An arginine projected from a helix of our target, a topoisomerase II sequence from Gammaproteobacteria, into the space between the heavy chain (HC) and light chain (LC) of an antibody Fv. That was our starting point.

The target sequence: MSQRIVVDIHLSAEEYLRYYRGEIKLVQATSVDGRRVRFPANVLQHVIGHDGIHGRYAIEFDGDGRFQSIKRVD

The starting design: VH: EVQLVESGGGLVQPGGSLRLSCVASGFTFSSSLMNWVRQAPGKGLEWLSYITSSSRYIYYADSVKGRFTISRDNAKNSMYLQMNSLRAEDTAVYYCVRETLKRGSSGWGGVFDSWGQGTLVTVSS VL: DIVMTQSPLSLPVTPGEPASISCRSSQSLLYYGNNKLDWYLQKPGQSPQLLIYLASNRASGVPDRFSGSGSGTDFTLKISRVEAEDVGVYYCMQLYDGTTFGQGTRLEIK

The predicted pose of the binder on its target:
Amino acid sequence: MSQRIVVDIHLSAEEYLRYYRGEIKLVQATSVDGRRVRFPANVLQHVIGHDGIHGRYAIEFDGDGRFQSIKRVD
Amino acid sequence: EVQLVESGGGLVQPGGSLRLSCVASGFTFSSSLMNWVRQAPGKGLEWLSYITSSSRYIYYADSVKGRFTISRDNAKNSMYLQMNSLRAEDTAVYYCVRETLKRGSSGWGGVFDSWGQGTLVTVSS
Amino acid sequence: DIVMTQSPLSLPVTPGEPASISCRSSQSLLYYGNNKLDWYLQKPGQSPQLLIYLASNRASGVPDRFSGSGSGTDFTLKISRVEAEDVGVYYCMQLYDGTTFGQGTRLEIK
């Protein structure tokens, strides 16, 4: 059974470079419903732009907890 | 136009100290991740250190850790490399390098997109 | 540390002919569909300049005679027709874990 969580992400392009260099392996965030979530930092590559990442995103995982998708939601 | 200008190189004896400066223009220095890279005469490139825009995160290559200190002054658009306990193997041209995020065909990556002209440090008795 | 090994270290080329430079890493640079491998050119008396990033993307202003390919541990830079302005030392660089450069390949006109 897939799982969906909604998080606010605010990361500058410079902070993303720390992930790119391998210094950040896991992202820790609090979902909009108050749950603490950890997900692989590579998920960010799907939503990064030239100014970084700034928005609210839905992240979907499969029944094994593997990343499926990340999508901006407003 | 992006410009990075290094200065402060020169001749120094082993065990001595030297401070390099890099003055930046043509981009928002206060939001940029910066690096030092060196090149020994006739040799290849060696990455040395980087510093984030706020100086909160700083990393060093093992070859210089404990001897070199990177810093920056965003009000002066400047980055510095304090080099202590210098050794003959530190003889090199030292480059100030800007790192930026660049879009490719299938993703984004960090690149060293701007390099200064370098400043020569010679460590010799 | 990830070791980057280039071959050849010296590459004399006749103008107008192709050139090919190999770069190998001690471990895979492939990260979720992207290879964290870049190429730099250092022309005589100049600082390095970005040539290719993410294995195959040409940087702004780089002629289309330059191409990068490869994945994982094996990467190639090709110049379809070498021109006099292409002389210099070519470096591959990884940003997968830390930062390391290959030893460089000196391209010369013979």

Numbering ran sequentially along each chain, with no antibody scheme. The arginine was target R21, met by HC N35, Y50 and E99 and by LC L95 and T99. Every structure and binding outcome here was predicted, and none was measured.

## LC L54W

We began with LC L54W, where the leucine packed against target Y20. Predicted engagement of the target waned. The tryptophan kept that packing and added a hydrogen bond to Y20, so the contacts alone did not explain the loss.

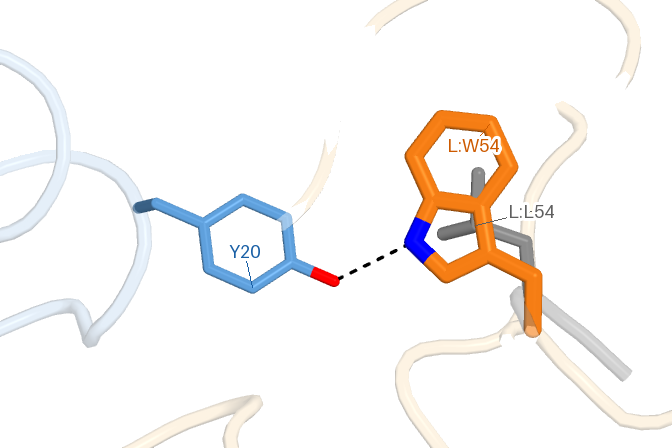
LC L54W beside target Y20, with the old side chain gray, the new one orange and target residues blue. Only one of the repeated predictions is pictured each time, with dashes for its possible hydrogen bonds; the text counts only contacts that most of the models share.

## HC Y50R

Next came HC Y50R. The tyrosine lay against target R21 and E23 and hydrogen-bonded to E23. With this swap, predicted binding was reduced. The arginine formed a salt bridge with E23 but brought positive charge close to R21, which lost its contacts with HC N35 and LC L95. Repulsion probably outweighed the new pairing.

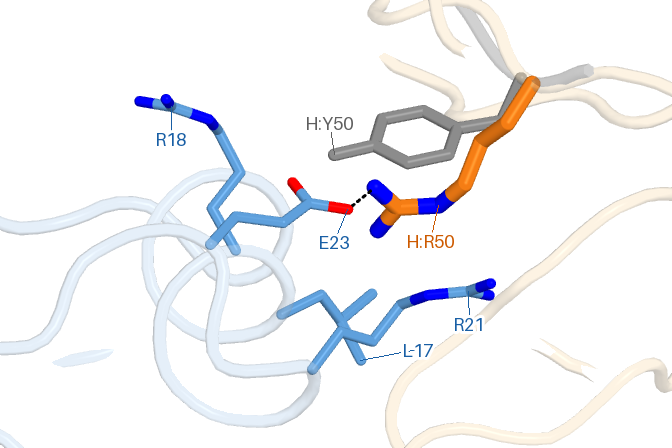
HC Y50R with target L17, R18, R21 and E23.

## HC N35D

HC N35D put an acid in place of an asparagine that hydrogen-bonded to target R21. For predicted binding, it was neutral. The aspartate made a salt bridge instead, perhaps worth no more once the cost of shedding its water was paid. We kept the starting design.

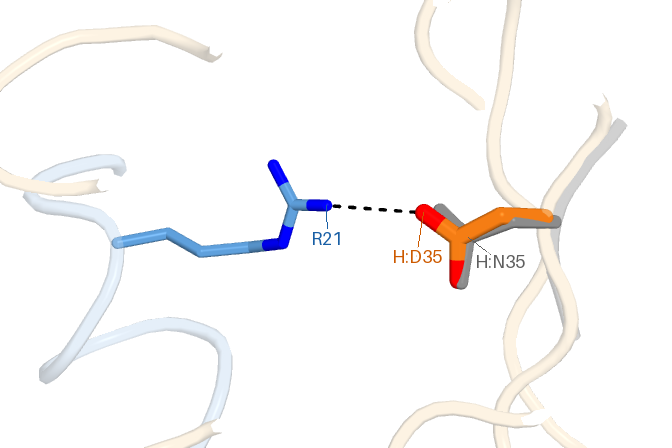
HC N35D next to target R21.

## HC Y57M

HC Y57M removed a ring that rested on target R18. The variant was predicted to associate less readily than the best design so far. Methionine only grazed R18, suggesting that a flexible chain was a poor substitute for a flat face against arginine.

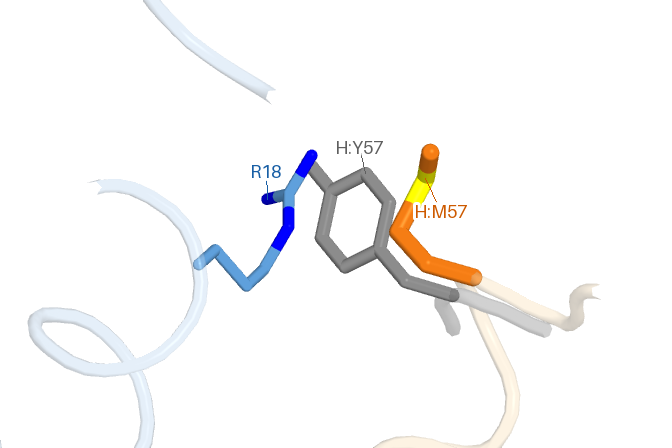
HC Y57M and target R18.

## HC S53H, LC Y31I and LC Y32Q

This variant combined HC S53H, LC Y31I and LC Y32Q. The serine hydrogen-bonded to target E14, and both tyrosines leaned on target N42. The modelled complex seemed far more loosely bound. No reliable pose emerged, and we could not single out any one swap.

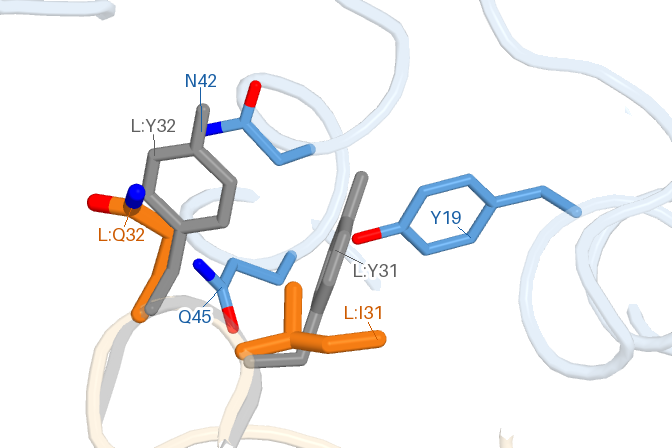
LC Y31I and Y32Q, laid onto the earlier design's pose, with target Y19, N42 and Q45.

## HC G110T

HC G110T added a side chain in CDR-H3, where glycine just brushed target L17 and Y20. Predicted engagement fell sharply. The variant had no dependable placement; the loop may have needed glycine's small size or backbone freedom.

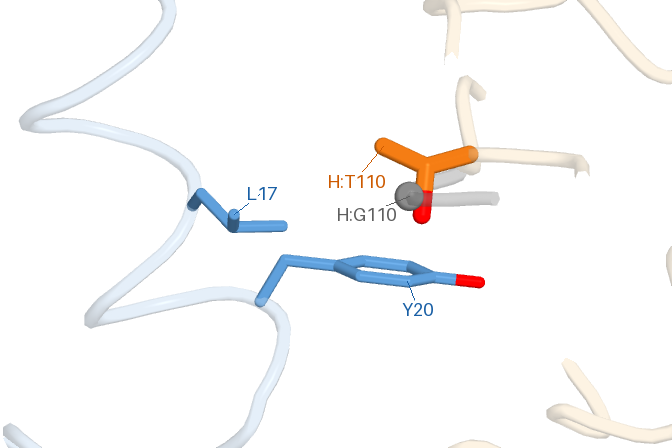
HC G110T near target L17 and Y20.

## HC L33F

HC L33F enlarged a leucine packed against target E14 and L17. With it applied, predicted binding was greatly reduced. The model could not settle on a pose, plausibly because the ring was too bulky so close to the helix.

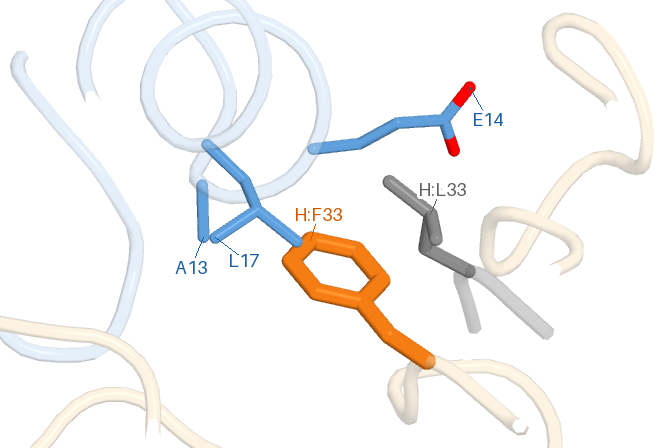
HC L33F with target A13, E14 and L17.

## HC G109A, V111P and D113F

HC G109A, V111P and D113F all fell in CDR-H3. The glycine skimmed target Y20, and the other two had no lasting target contact. For predicted binding, the set was strongly detrimental. No trustworthy pose remained, perhaps because the loop had changed shape, though the swaps could not be separated.

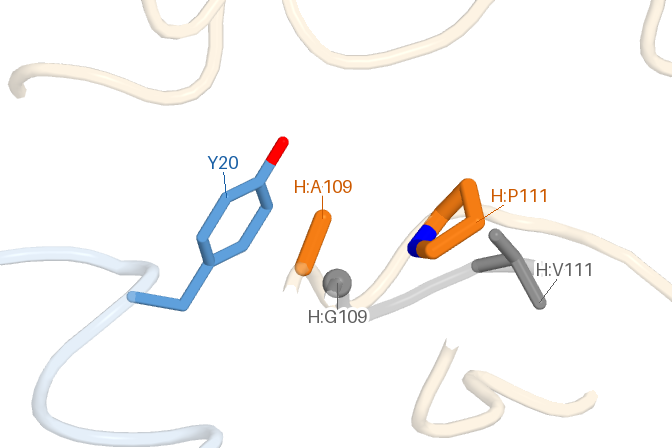
HC G109A and V111P with target Y20.

## HC T52Q

HC T52Q lengthened a threonine that lightly touched target E14 and R18. The variant was predicted to associate more readily, and became the best design so far. Glutamine touched E14 and E15 only faintly, and LC L54 came off target Y20. A longer polar side chain might suit that acidic edge, but the contacts offered no clear explanation.

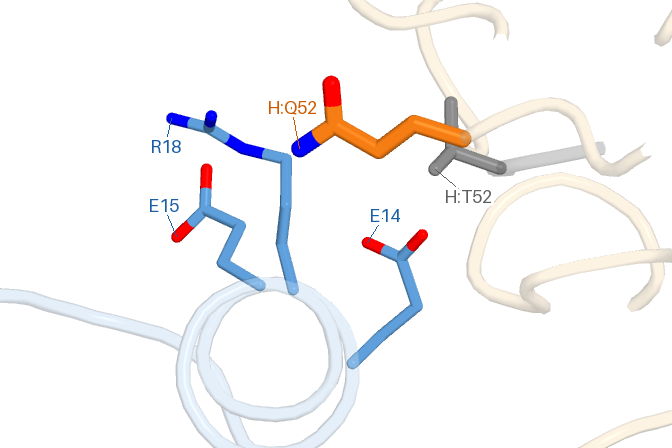
HC T52Q with target E14, E15 and R18.

## HC E99D, HC V111A and LC D97S

On that background came HC E99D, HC V111A and LC D97S. The glutamate packed on target L17 and R21 and formed a salt bridge with R21. The valine made no steady contact, and the aspartate grazed target R21 and G22. The modelled complex seemed about as tightly bound. HC D99 kept the bridge but stopped packing on R21, while HC F112 began to, possibly compensating. We carried none of these forward.

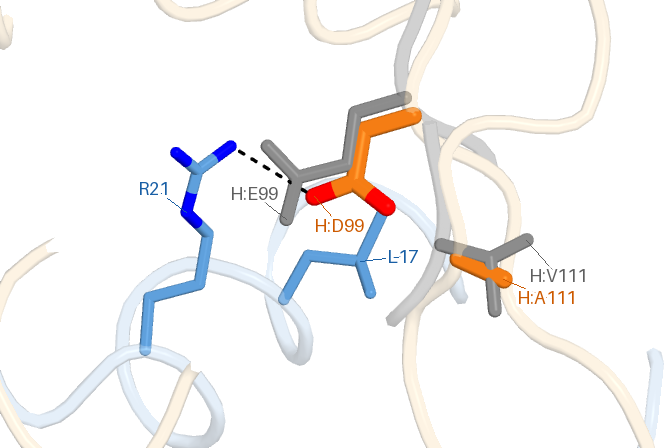
HC E99D and V111A with target L17 and R21.

## HC Y57Q

HC Y57Q replaced a tyrosine that by now both packed on and hydrogen-bonded to target R18. Predicted engagement waned. Glutamine kept the packing without the bond, and HC Y59 also lost its bond to R18. As with methionine, the missing ring may have mattered.

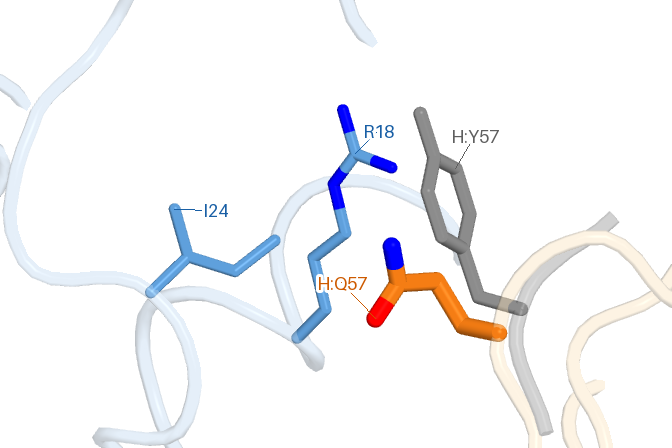
HC Y57Q with target R18 and I24.

## LC K36W

LC K36W replaced a lysine that lay along target Y20 and hydrogen-bonded to its backbone. With the swap applied, predicted binding dropped steeply. No credible pose was found. A rigid indole probably could not fit where the slender lysine had reached in.

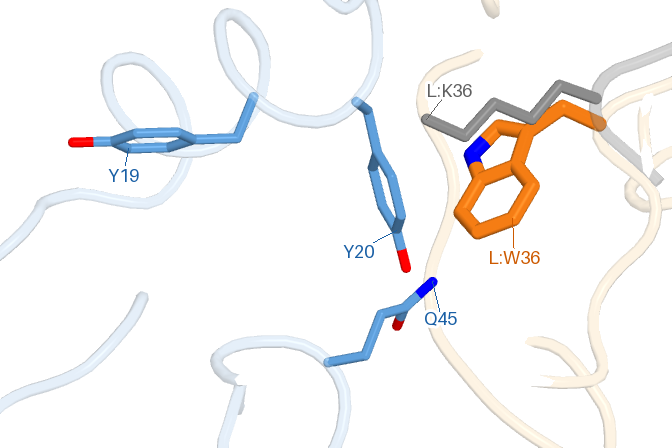
LC K36W with target Y19, Y20 and Q45.

## HC Y57H

HC Y57H offered target R18 a smaller ring than the tyrosine that packed on and bonded to it. For predicted binding, this was neutral, and we kept tyrosine. Histidine preserved both interactions, although HC Y59 again lost its bond to R18. Taken with methionine and glutamine, this suggested that a polar aromatic ring suited the position.

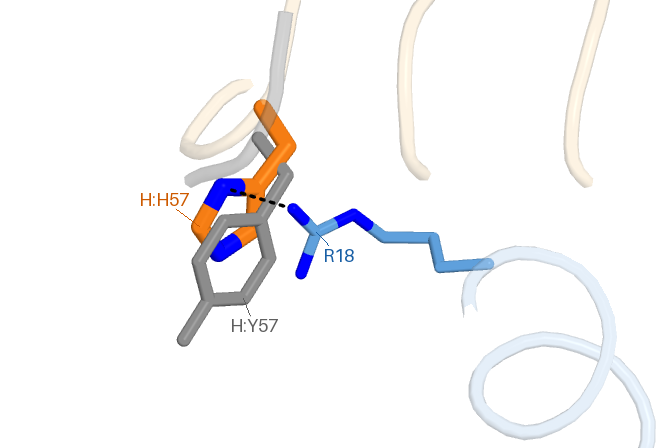
HC Y57H beside target R18.

## HC L33S

HC L33S shrank the leucine that sat against target E14 and L17. The variant was predicted to associate more readily, so it became the best design so far, with T52Q retained. Serine gave up L17 but hydrogen-bonded to E14, with a backbone bond as well. Nearby, HC Y50 shifted from target E23 to R18, and HC Y57 reached target I24. Set beside phenylalanine, this pointed to a tight spot better served by a small donor.

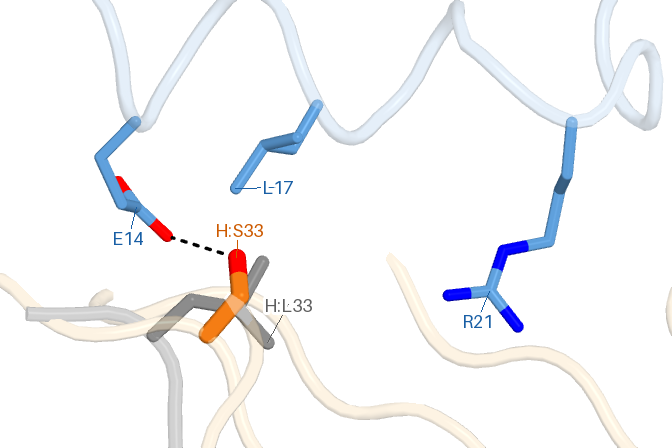
HC L33S with target E14, L17 and R21.

## HC W108P

HC W108P removed the tryptophan spread over target I48, G49 and H50. The modelled complex seemed much more loosely bound. Its pose became uncertain, probably because proline both removed a broad packing surface and constrained the loop.

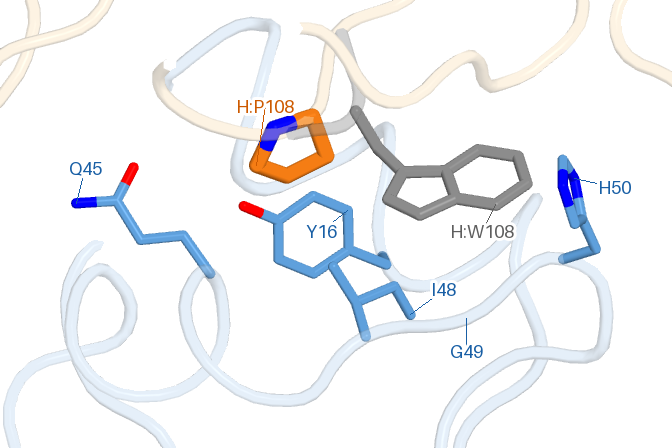
HC W108P with target Y16, Q45, I48, G49 and H50.

## HC F112Y

HC F112Y added a hydroxyl to a ring that scarcely reached target R21. Predicted engagement weakened. Tyrosine hydrogen-bonded to R21, but HC Y59 lost its bond to the target R18 backbone and its packing on target I24. The local gain may have unsettled the fit elsewhere.

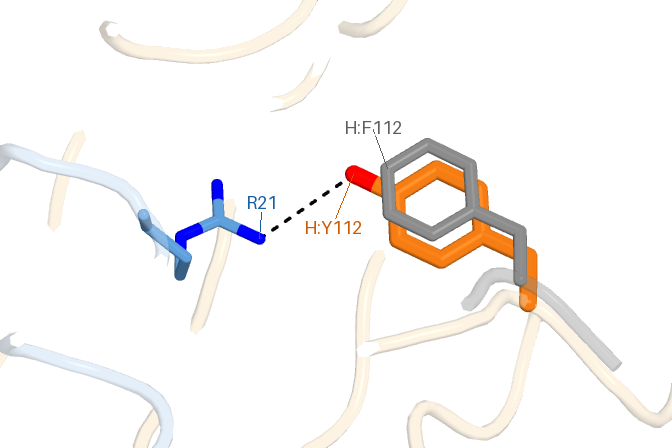
HC F112Y next to target R21.

## HC Y59A

HC Y59A cut back a tyrosine that bonded to the target R18 backbone and packed on target E23 and I24. With it applied, predicted binding was reduced. Alanine made no steady contact, and HC S33 lost part of its hold on target E14, suggesting that the tyrosine also helped seat its neighbors.

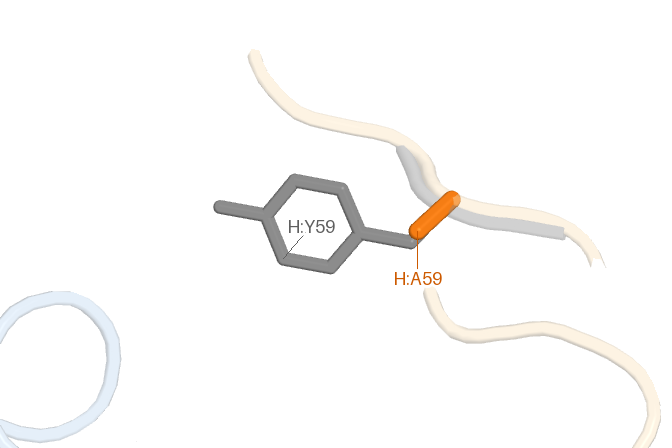
HC Y59A, with the old binder laid onto the new pose and no target residue close enough to draw.

## HC E99L, HC F112Y and LC L30D

This variant joined HC E99L, HC F112Y and LC L30D. The glutamate packed on target L17 and formed a salt bridge with R21, the phenylalanine grazed R21, and the leucine had no steady contact. For predicted binding, the combination was beneficial, and we kept all three.

HC L99 traded the bridge for packing on both L17 and R21, whose long side chain offers a nonpolar surface too. HC Y112 only brushed R21, and LC D30 stayed off the target. LC Y31 gained packing and a hydrogen bond with target H46, while HC S33 and Q52 each lost a bond to target E14. No swap could take the credit alone, and F112Y had fared worse by itself, so context apparently mattered.

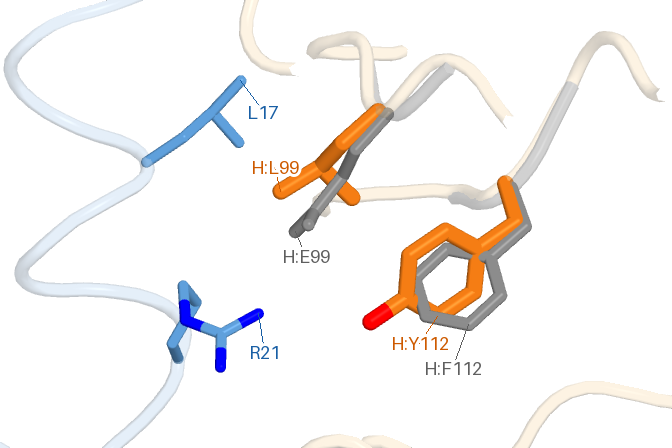
HC E99L and F112Y with target L17 and R21.

## What the predictions favored

That last variant was the overall best, carrying HC L33S, T52Q, E99L and F112Y with LC L30D. It was predicted to bind far better than the start, with a confidently modelled interface.

The final design: VH: EVQLVESGGGLVQPGGSLRLSCVASGFTFSSSSMNWVRQAPGKGLEWLSYIQSSSRYIYYADSVKGRFTISRDNAKNSMYLQMNSLRAEDTAVYYCVRLTLKRGSSGWGGVYDSWGQGTLVTVSS VL: DIVMTQSPLSLPVTPGEPASISCRSSQSLDYYGNNKLDWYLQKPGQSPQLLIYLASNRASGVPDRFSGSGSGTDFTLKISRVEAEDVGVYYCMQLYDGTTFGQGTRLEIK

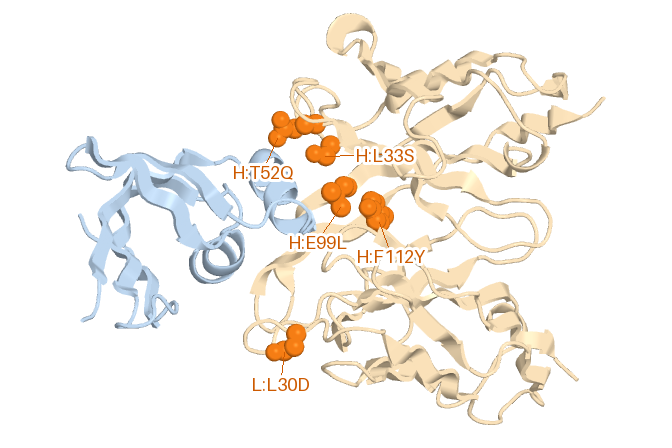
The whole final complex, target pale blue and binder pale orange, with side chains that differ from the start as orange spheres.

The predictions favored small hydrogen-bond donors facing target E14, with serines at HC 33 and 53, and glutamine beside them at HC 52. Target R18 was best met by polar rings: tyrosine or histidine at HC 57 and tyrosine at HC 59. Target R21 could do without a salt bridge, ending up packed by HC Y50 and L99 and held by a backbone bond from LC G98.

Further along, the favored design laid HC W108 over target I48 to H50, LC K36 along target Y20, and LC Y31 and Y32 against target H46. HC L101 covered target A13, Y16, L17 and I48, though it was never varied.

The predictions argued against positive charge beside target R21, bulky rings at HC 33, LC 36 or LC 54, losing the rings at HC 57, 59 or 108, and a branched side chain in place of HC G110. An extra hydrogen bond or salt bridge was not, by itself, a sign of better predicted binding.